# A nanobody against the sheet and tail of a sulfur carrier

The surface this nanobody covers runs from a largely hydrophobic patch of β-sheet to a neighbouring loop on one side and the C-terminal tail on the other. It belongs to the molybdopterin synthase sulfur carrier subunit of Chitinophaga. Every structure here is predicted, and every verdict on binding is computed from those models rather than measured.

Target sequence: MPLTILCFGPVATITQQPRFEWPHAQDTASLQAALETRYPALQHTTYRMAVNKCLHNGVQSLEDGAEIALLPPFSGG

Starting nanobody: QVQLQESGGGLVQAGGSLRLSCAASGSIPRDASMGWYRQAPGKQREFVAISILGFLVLAGSVKGRFTISRDNAKNTVYLQMNSLEPEDTAVYYCNVEDIYGNYWGQGTQVTVSA

Residues are numbered sequentially along each chain, not by an antibody scheme. At the start, the binder's CDR2 lies across the sheet and the loop, while CDR3 and several framework residues meet the tail. Each step alters the best design so far, called the incumbent, and is compared with it.

## The sheet and its neighbouring loop

Step 1 combines p.Phe55Asn and p.Val57Ile in CDR2, and predicted affinity falls sharply. Binder Phe55 lies against target Leu6, Phe8, Lys53, Glu67, Ala69 and Leu71, whereas asparagine offers only a hydrogen bond to Lys53. Binder Ile57 keeps target Ala50 but trades Cys54 and Leu55 for Lys53 and Leu71. Uncovering the hydrophobic patch is a likely cost, though either substitution could contribute.

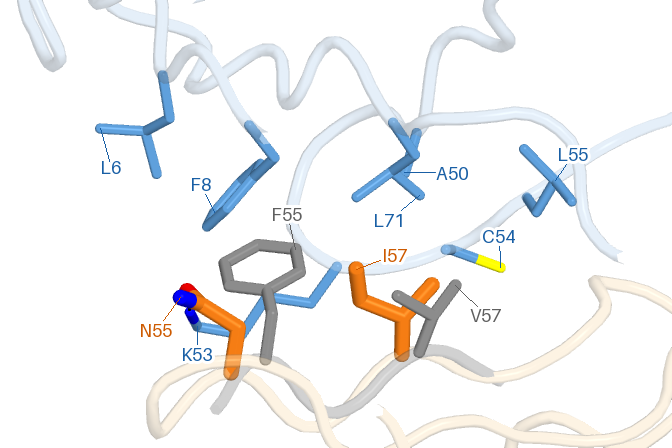
Substitutions p.Phe55Asn and p.Val57Ile, with old side chains gray, new ones orange, and target residues including Leu6, Phe8, Ala50 and Lys53 blue. The close-ups each come from a single predicted structure, whose polar contacts are dashed; the description keeps to bonds found in a majority of the models.

Step 2 makes p.Ala59Trp in CDR2, and predicted affinity rises. Alanine hardly reaches target Leu55, but tryptophan rests against Leu55, His56 and Asn57. Its broad indole ring probably helps by covering loop surface that a methyl group leaves exposed. This variant becomes the incumbent.

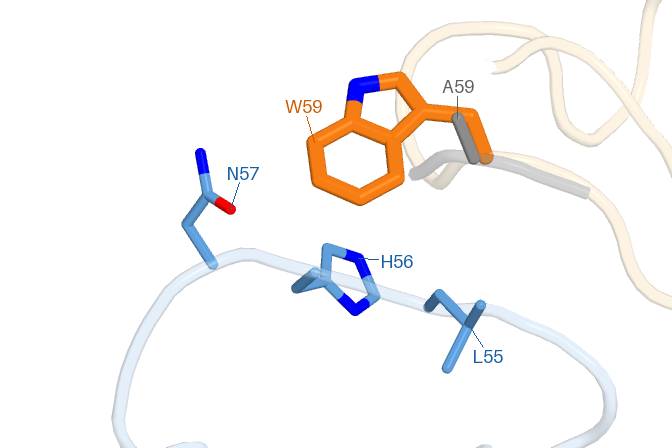
Substitution p.Ala59Trp beside target Leu55, His56 and Asn57.

## Where the sheet meets the tail

In step 3, the CDR2 substitution p.Leu53Pro scores below the incumbent. Leucine touches target Phe8 and Pro72, while proline makes no lasting contact, and nearby binder residues rearrange their packing. Lost hydrophobic contact may explain the result, perhaps compounded by the way proline constrains a backbone.

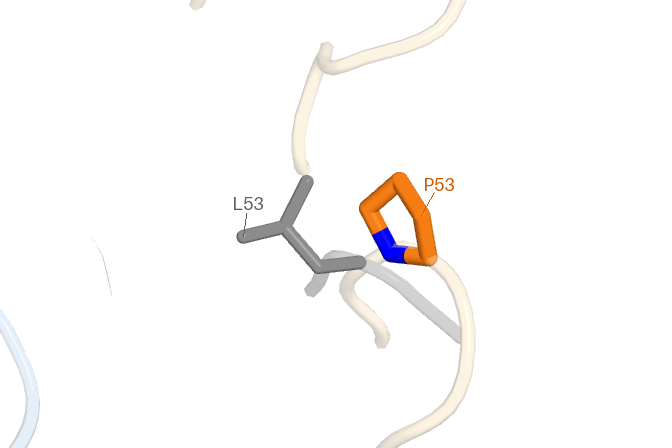
Substitution p.Leu53Pro, with the old binder laid onto the new pose.

Step 4 pairs p.Leu56Phe in CDR2 with p.Asn102Arg in CDR3 and scores far below the incumbent. Binder position 56 only grazes target Lys53 with either side chain. Arginine gives up asparagine's hydrogen bond to target Ser75, and binder Glu97 loses its bond to the backbone of that serine. Other contacts form, including those of binder Tyr37 with target Phe74, so the size of the drop has no clear explanation.

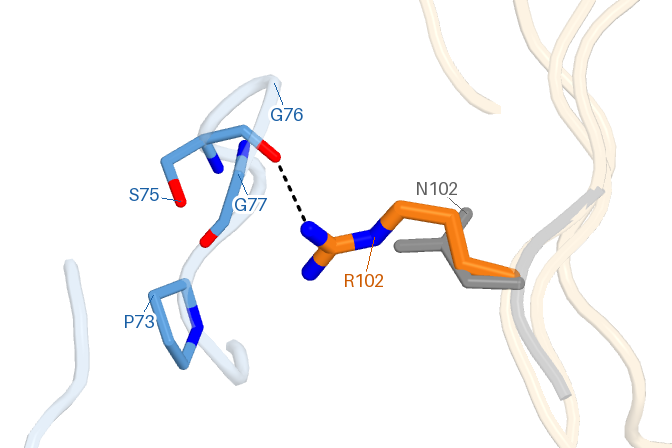
Substitution p.Asn102Arg near target Pro73, Ser75, Gly76 and Gly77.

With p.Leu53Asp in step 5, predicted affinity falls. Like proline, aspartate fails to keep the contacts with target Phe8 and Pro72, and binder Lys63 also loses a hydrogen bond to the backbone of target Asn52. Two very different replacements now share a loss, which suggests that leucine's nonpolar packing is useful.

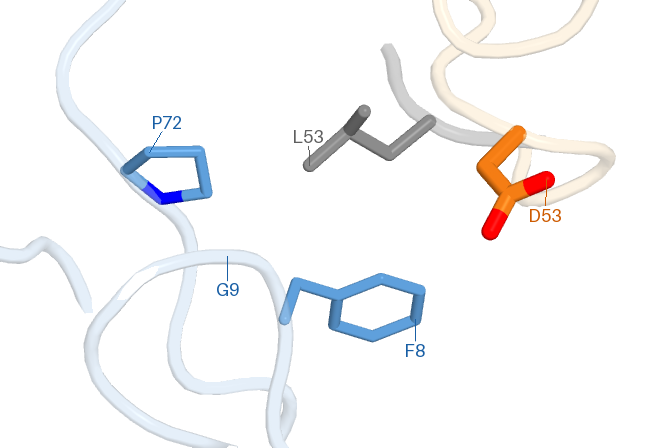
Substitution p.Leu53Asp with target Phe8, Gly9 and Pro72.

Step 6 introduces p.Leu53Phe and p.Asn102His, leaving predicted affinity about level. Phenylalanine preserves the packing against target Phe8 and Pro72, consistent with a preference for a sizeable hydrophobic side chain. Histidine exchanges the hydrogen bond to target Ser75 for contact with Gly77. Neither substitution is carried forward.

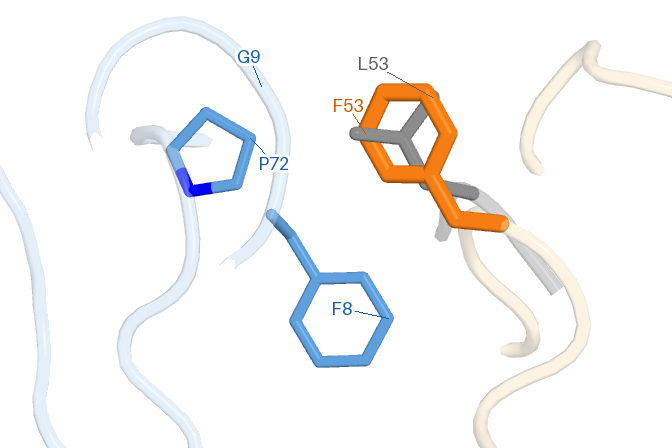
Substitution p.Leu53Phe with target Phe8, Gly9 and Pro72.

## Along CDR2

Step 7, with p.Ile50Phe and p.Leu58Ile in CDR2, scores well below the incumbent. Binder position 58 keeps its hydrogen bonds to target Lys53 and Leu55, which run from backbone to backbone. Binder Phe50 touches target Leu71 as well as Phe74, but binder Ile52 and Leu53 both lose target Pro72. The larger ring may displace its neighbours, or the β-branched isoleucine may fit poorly.

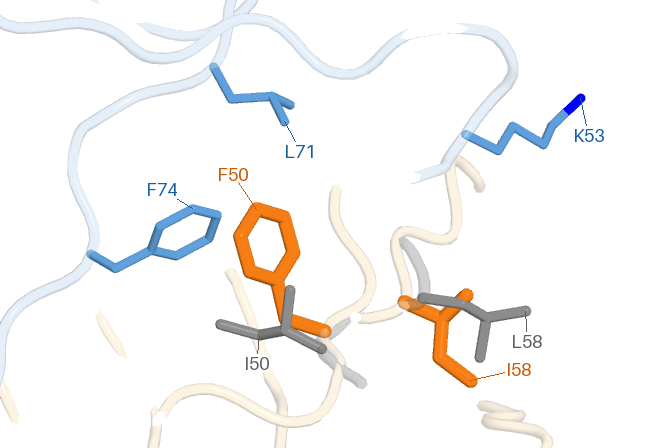
Substitutions p.Ile50Phe and p.Leu58Ile with target Lys53, Leu71 and Phe74.

In step 8, p.Leu53Thr and p.Val57Ile send predicted affinity steeply down. The variant cannot be placed reliably on the target, so its contacts are unknown. In the incumbent, Leu53 meets target Phe8 and Pro72, and Val57 sits against target Ala50, Cys54 and Leu55. Both variants carrying Ile57 fare badly, hinting at limited room, but each has a second substitution.

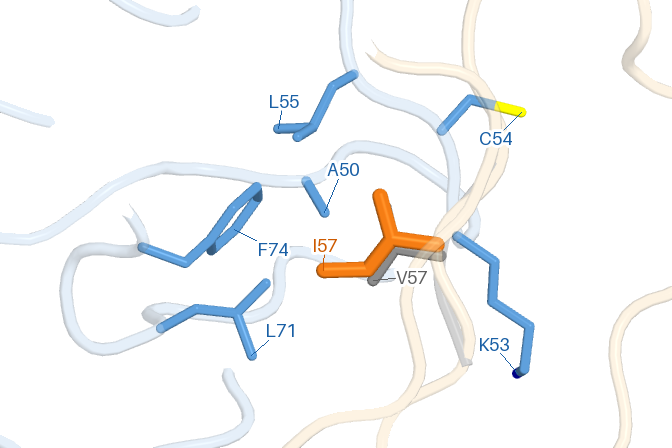
Substitution p.Val57Ile, with the variant laid onto the earlier design's pose, near target Ala50, Cys54, Leu55 and Leu71.

Step 9 joins p.Phe55Val to the CDR3 substitution p.Glu97Asp, and predicted affinity falls a long way. Again the model gives no trustworthy placement. Valine is probably too small to replace the ring over target Leu6, Phe8 and Ala69, while aspartate shortens a side chain that hydrogen-bonds to target Ser75.

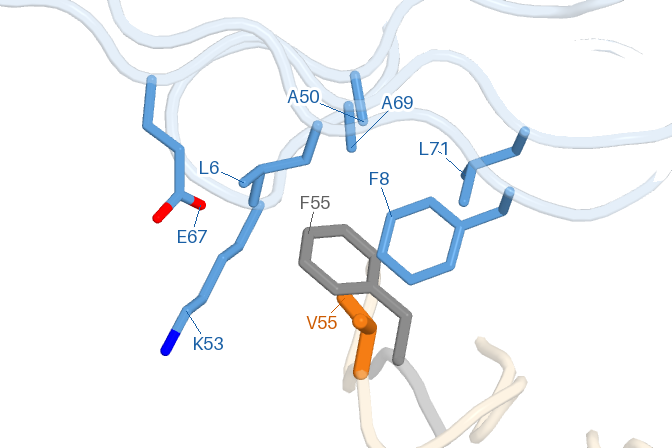
Substitution p.Phe55Val with target residues including Leu6, Phe8, Ala69 and Leu71.

Step 10 combines p.Leu58Gln with p.Glu97Asp and scores far below the incumbent. Glutamine retains the backbone pairing with target Lys53 and Leu55. Aspartate still bonds to target Ser75 but no longer to its backbone, which binder Tyr37 now engages. These modest changes do not readily account for so large a fall. They do show that intact backbone bonds are no guarantee of a good score.

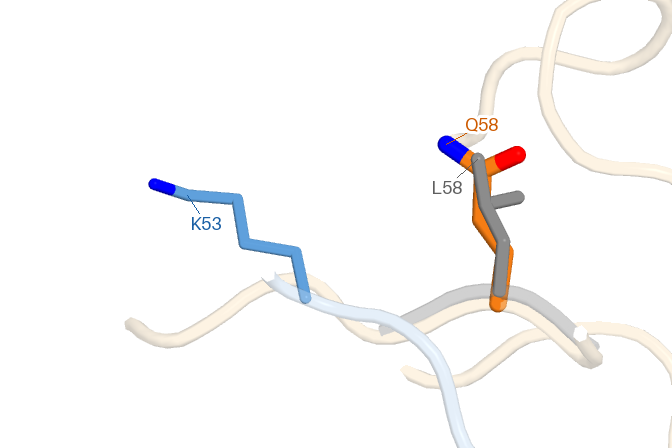
Substitution p.Leu58Gln beside target Lys53.

## Across the sheet, loop and tail

Step 11 brings p.Ser33Ile in CDR1 together with p.Phe55Tyr, and predicted affinity rises. Serine has no stable contact, whereas isoleucine leans on target Phe74. Tyrosine keeps a ring over target Leu6, Phe8, Lys53 and Ala69 and adds a hydrogen bond to Glu67, a natural use of its hydroxyl at the polar rim of a hydrophobic patch. Either gain could matter, and both substitutions pass into the new incumbent.

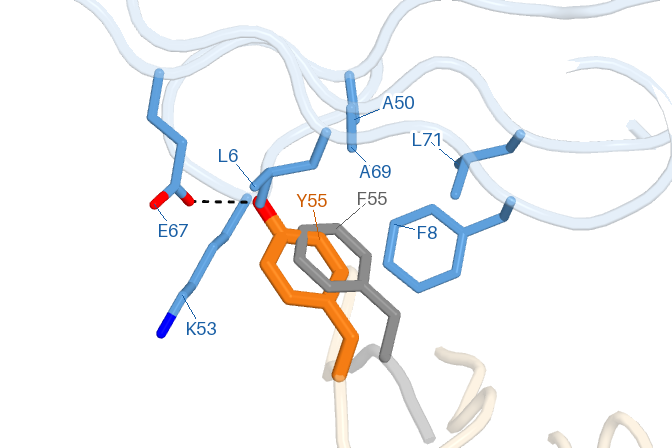
Substitution p.Phe55Tyr with target residues including Leu6, Phe8, Lys53, Glu67 and Ala69.

After p.Asn102Gly in step 12, predicted affinity is essentially unchanged, and the incumbent stays. Glycine loses the hydrogen bond to target Ser75, while binder Glu97 gains packing against that serine. The asparagine's bond seems to be worth little or easily compensated, as is common for polar contacts that compete with water.

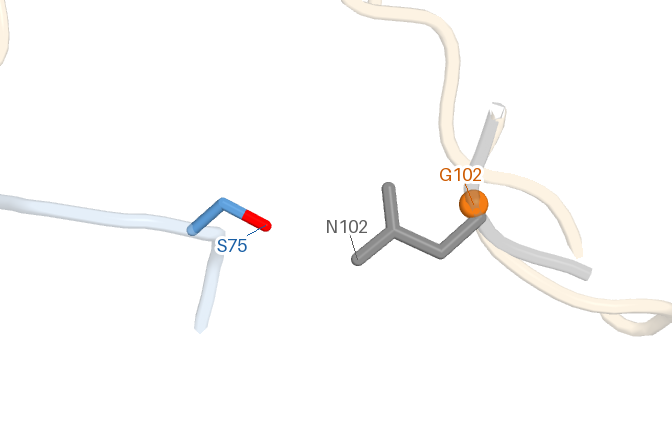
Substitution p.Asn102Gly beside target Ser75.

Step 13 restores two starting residues through p.Tyr55Phe and p.Trp59Ala, and it scores below the incumbent. Phenylalanine covers the same target residues as tyrosine but cannot hydrogen-bond to Glu67. Alanine merely brushes target Cys54 and Leu55, giving up tryptophan's spread across the loop. The result agrees with step 2, though it leaves the separate value of the tyrosine hydroxyl open.

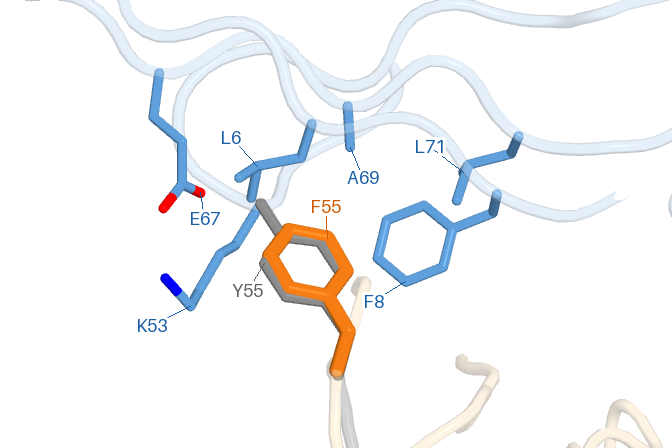
Substitution p.Tyr55Phe with target Leu6, Phe8, Lys53, Glu67, Ala69 and Leu71.

With p.Ile33Leu and p.Tyr55Thr in step 14, predicted affinity falls heavily. No dependable model of the complex emerges. Threonine removes the ring that covers target Leu6 and Phe8 and is probably too short to reach Glu67, while leucine may sit differently on target Phe74. Every variant lacking an aromatic residue at binder position 55 has scored poorly, although always with another substitution present.

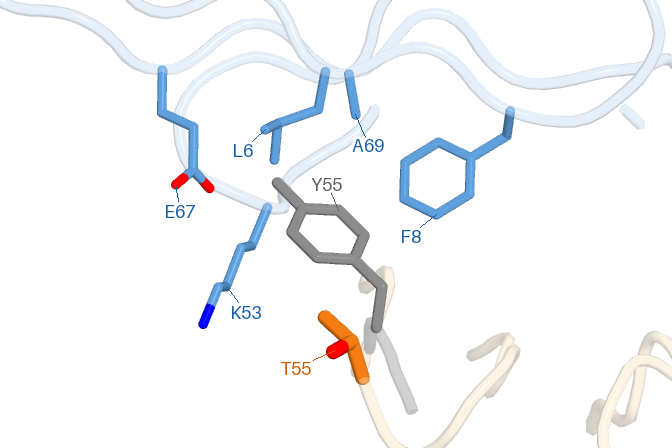
Substitution p.Tyr55Thr, with the variant laid onto the earlier design's pose, near target Leu6, Phe8, Lys53, Glu67 and Ala69.

Step 15 makes p.Ile52Val and p.Val57Tyr in CDR2 and lands far below the incumbent. The variant's position is too uncertain for its contacts to be read. Valine trims a side chain that touches target Phe8 and Pro72, and tyrosine puts a large ring where a small residue fits among target Ala50, Leu55 and Leu71. Crowding there is plausible but unproven.

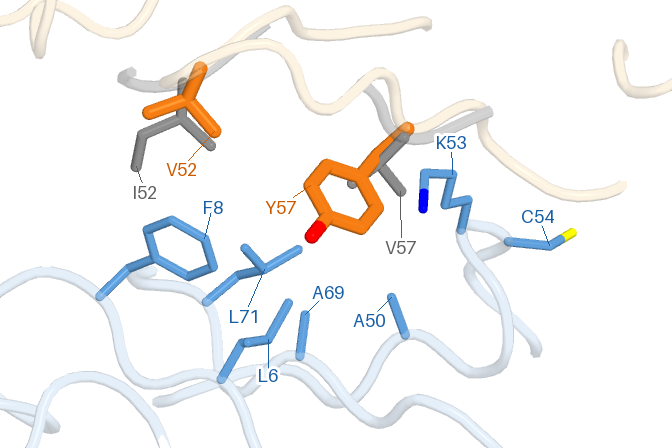
Substitutions p.Ile52Val and p.Val57Tyr with target residues including Phe8, Ala50, Cys54 and Leu71.

## Around the prolines of the tail

In step 16, p.Ile33Tyr and p.Trp59Ile lower predicted affinity greatly. Tyrosine keeps the contact with target Phe74, adds packing against Pro72 and hydrogen-bonds to that proline's backbone, while binder Ile52 loses the same proline. Binder Ile59 scarcely meets target Leu55 and leaves His56 and Asn57 behind. Losing tryptophan may outweigh the new contacts, or the tyrosine may itself be disruptive.

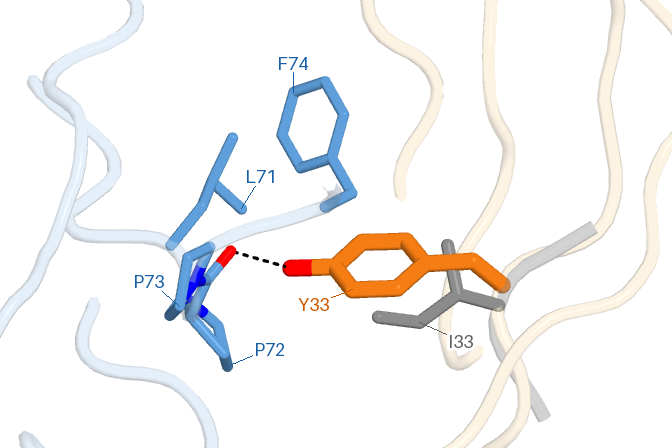
Substitution p.Ile33Tyr with target Leu71, Pro72, Pro73 and Phe74.

Step 17, combining p.Leu56Asn and p.Glu97Lys, scores above the incumbent and replaces it. Asparagine, like leucine, only skims target Lys53. Lysine exchanges glutamate's hydrogen bonds to target Ser75 for one to the backbone of Pro73, and binder Val57 regains target Cys54. A long hydrogen-bond donor may suit the tail's carbonyl oxygens, but the step does not separate the two substitutions.

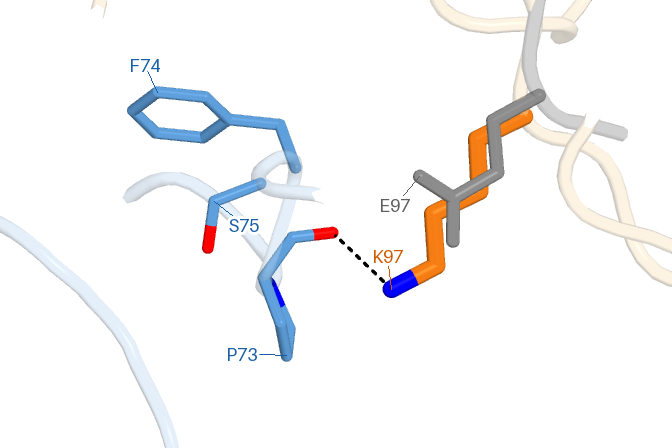
Substitution p.Glu97Lys with target Pro73, Phe74 and Ser75.

Step 18 applies p.Ile52Phe and p.Lys97Ile, and predicted affinity falls sharply. Phenylalanine touches target Phe8 and Pro72 just as isoleucine does, although binder Val57 loses target Leu71. Binder Ile97 rests on target Phe74, but its side chain cannot bond to the Pro73 backbone. The missing bond, the bulkier ring or both may be responsible.

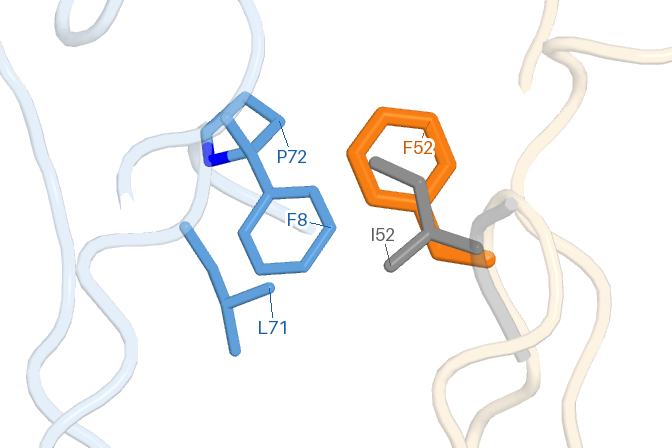
Substitution p.Ile52Phe with target Phe8, Leu71 and Pro72.

## The whole interface

The best design is the incumbent from step 17, carrying p.Ser33Ile, p.Phe55Tyr, p.Leu56Asn, p.Ala59Trp and p.Glu97Lys. It scores far above the starting nanobody, and its interface is modelled with confidence.

Final nanobody: QVQLQESGGGLVQAGGSLRLSCAASGSIPRDAIMGWYRQAPGKQREFVAISILGYNVLWGSVKGRFTISRDNAKNTVYLQMNSLEPEDTAVYYCNVKDIYGNYWGQGTQVTVSA

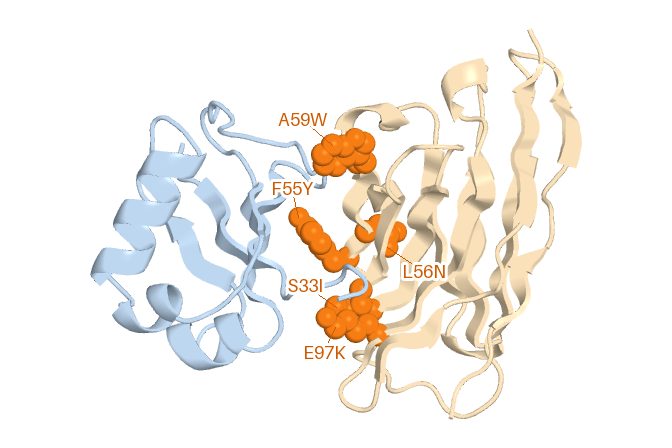
The final complex, with the target pale blue, the binder pale orange and side chains that differ from the start shown as orange spheres.

On the sheet, the predictions favor an aromatic residue at binder position 55 covering target Leu6, Phe8 and Ala69, with tyrosine also bonding to Glu67. Beside it they favor Ile52 and a sizeable hydrophobic residue at position 53, either leucine or phenylalanine. Along the target's loop, they favor a compact Val57, backbone pairing through Leu58 and Gly60, and the broad ring of Trp59, the only gain shown by a lone substitution.

At the tail, the preferred binder surrounds target Phe74 with Ile33, Tyr37, Phe47 and Ile50, and its Lys97 donates a hydrogen bond to the backbone of target Pro73. Binder position 56 can be polar, and position 102 tolerates glycine and apparently histidine.

The predictions argue against proline or aspartate at binder position 53. On the weaker evidence of paired substitutions, they also discourage small nonaromatic residues at 55, extra bulk at 50, 52 or 57, replacing Leu58 or Trp59, and aspartate or isoleucine at 97.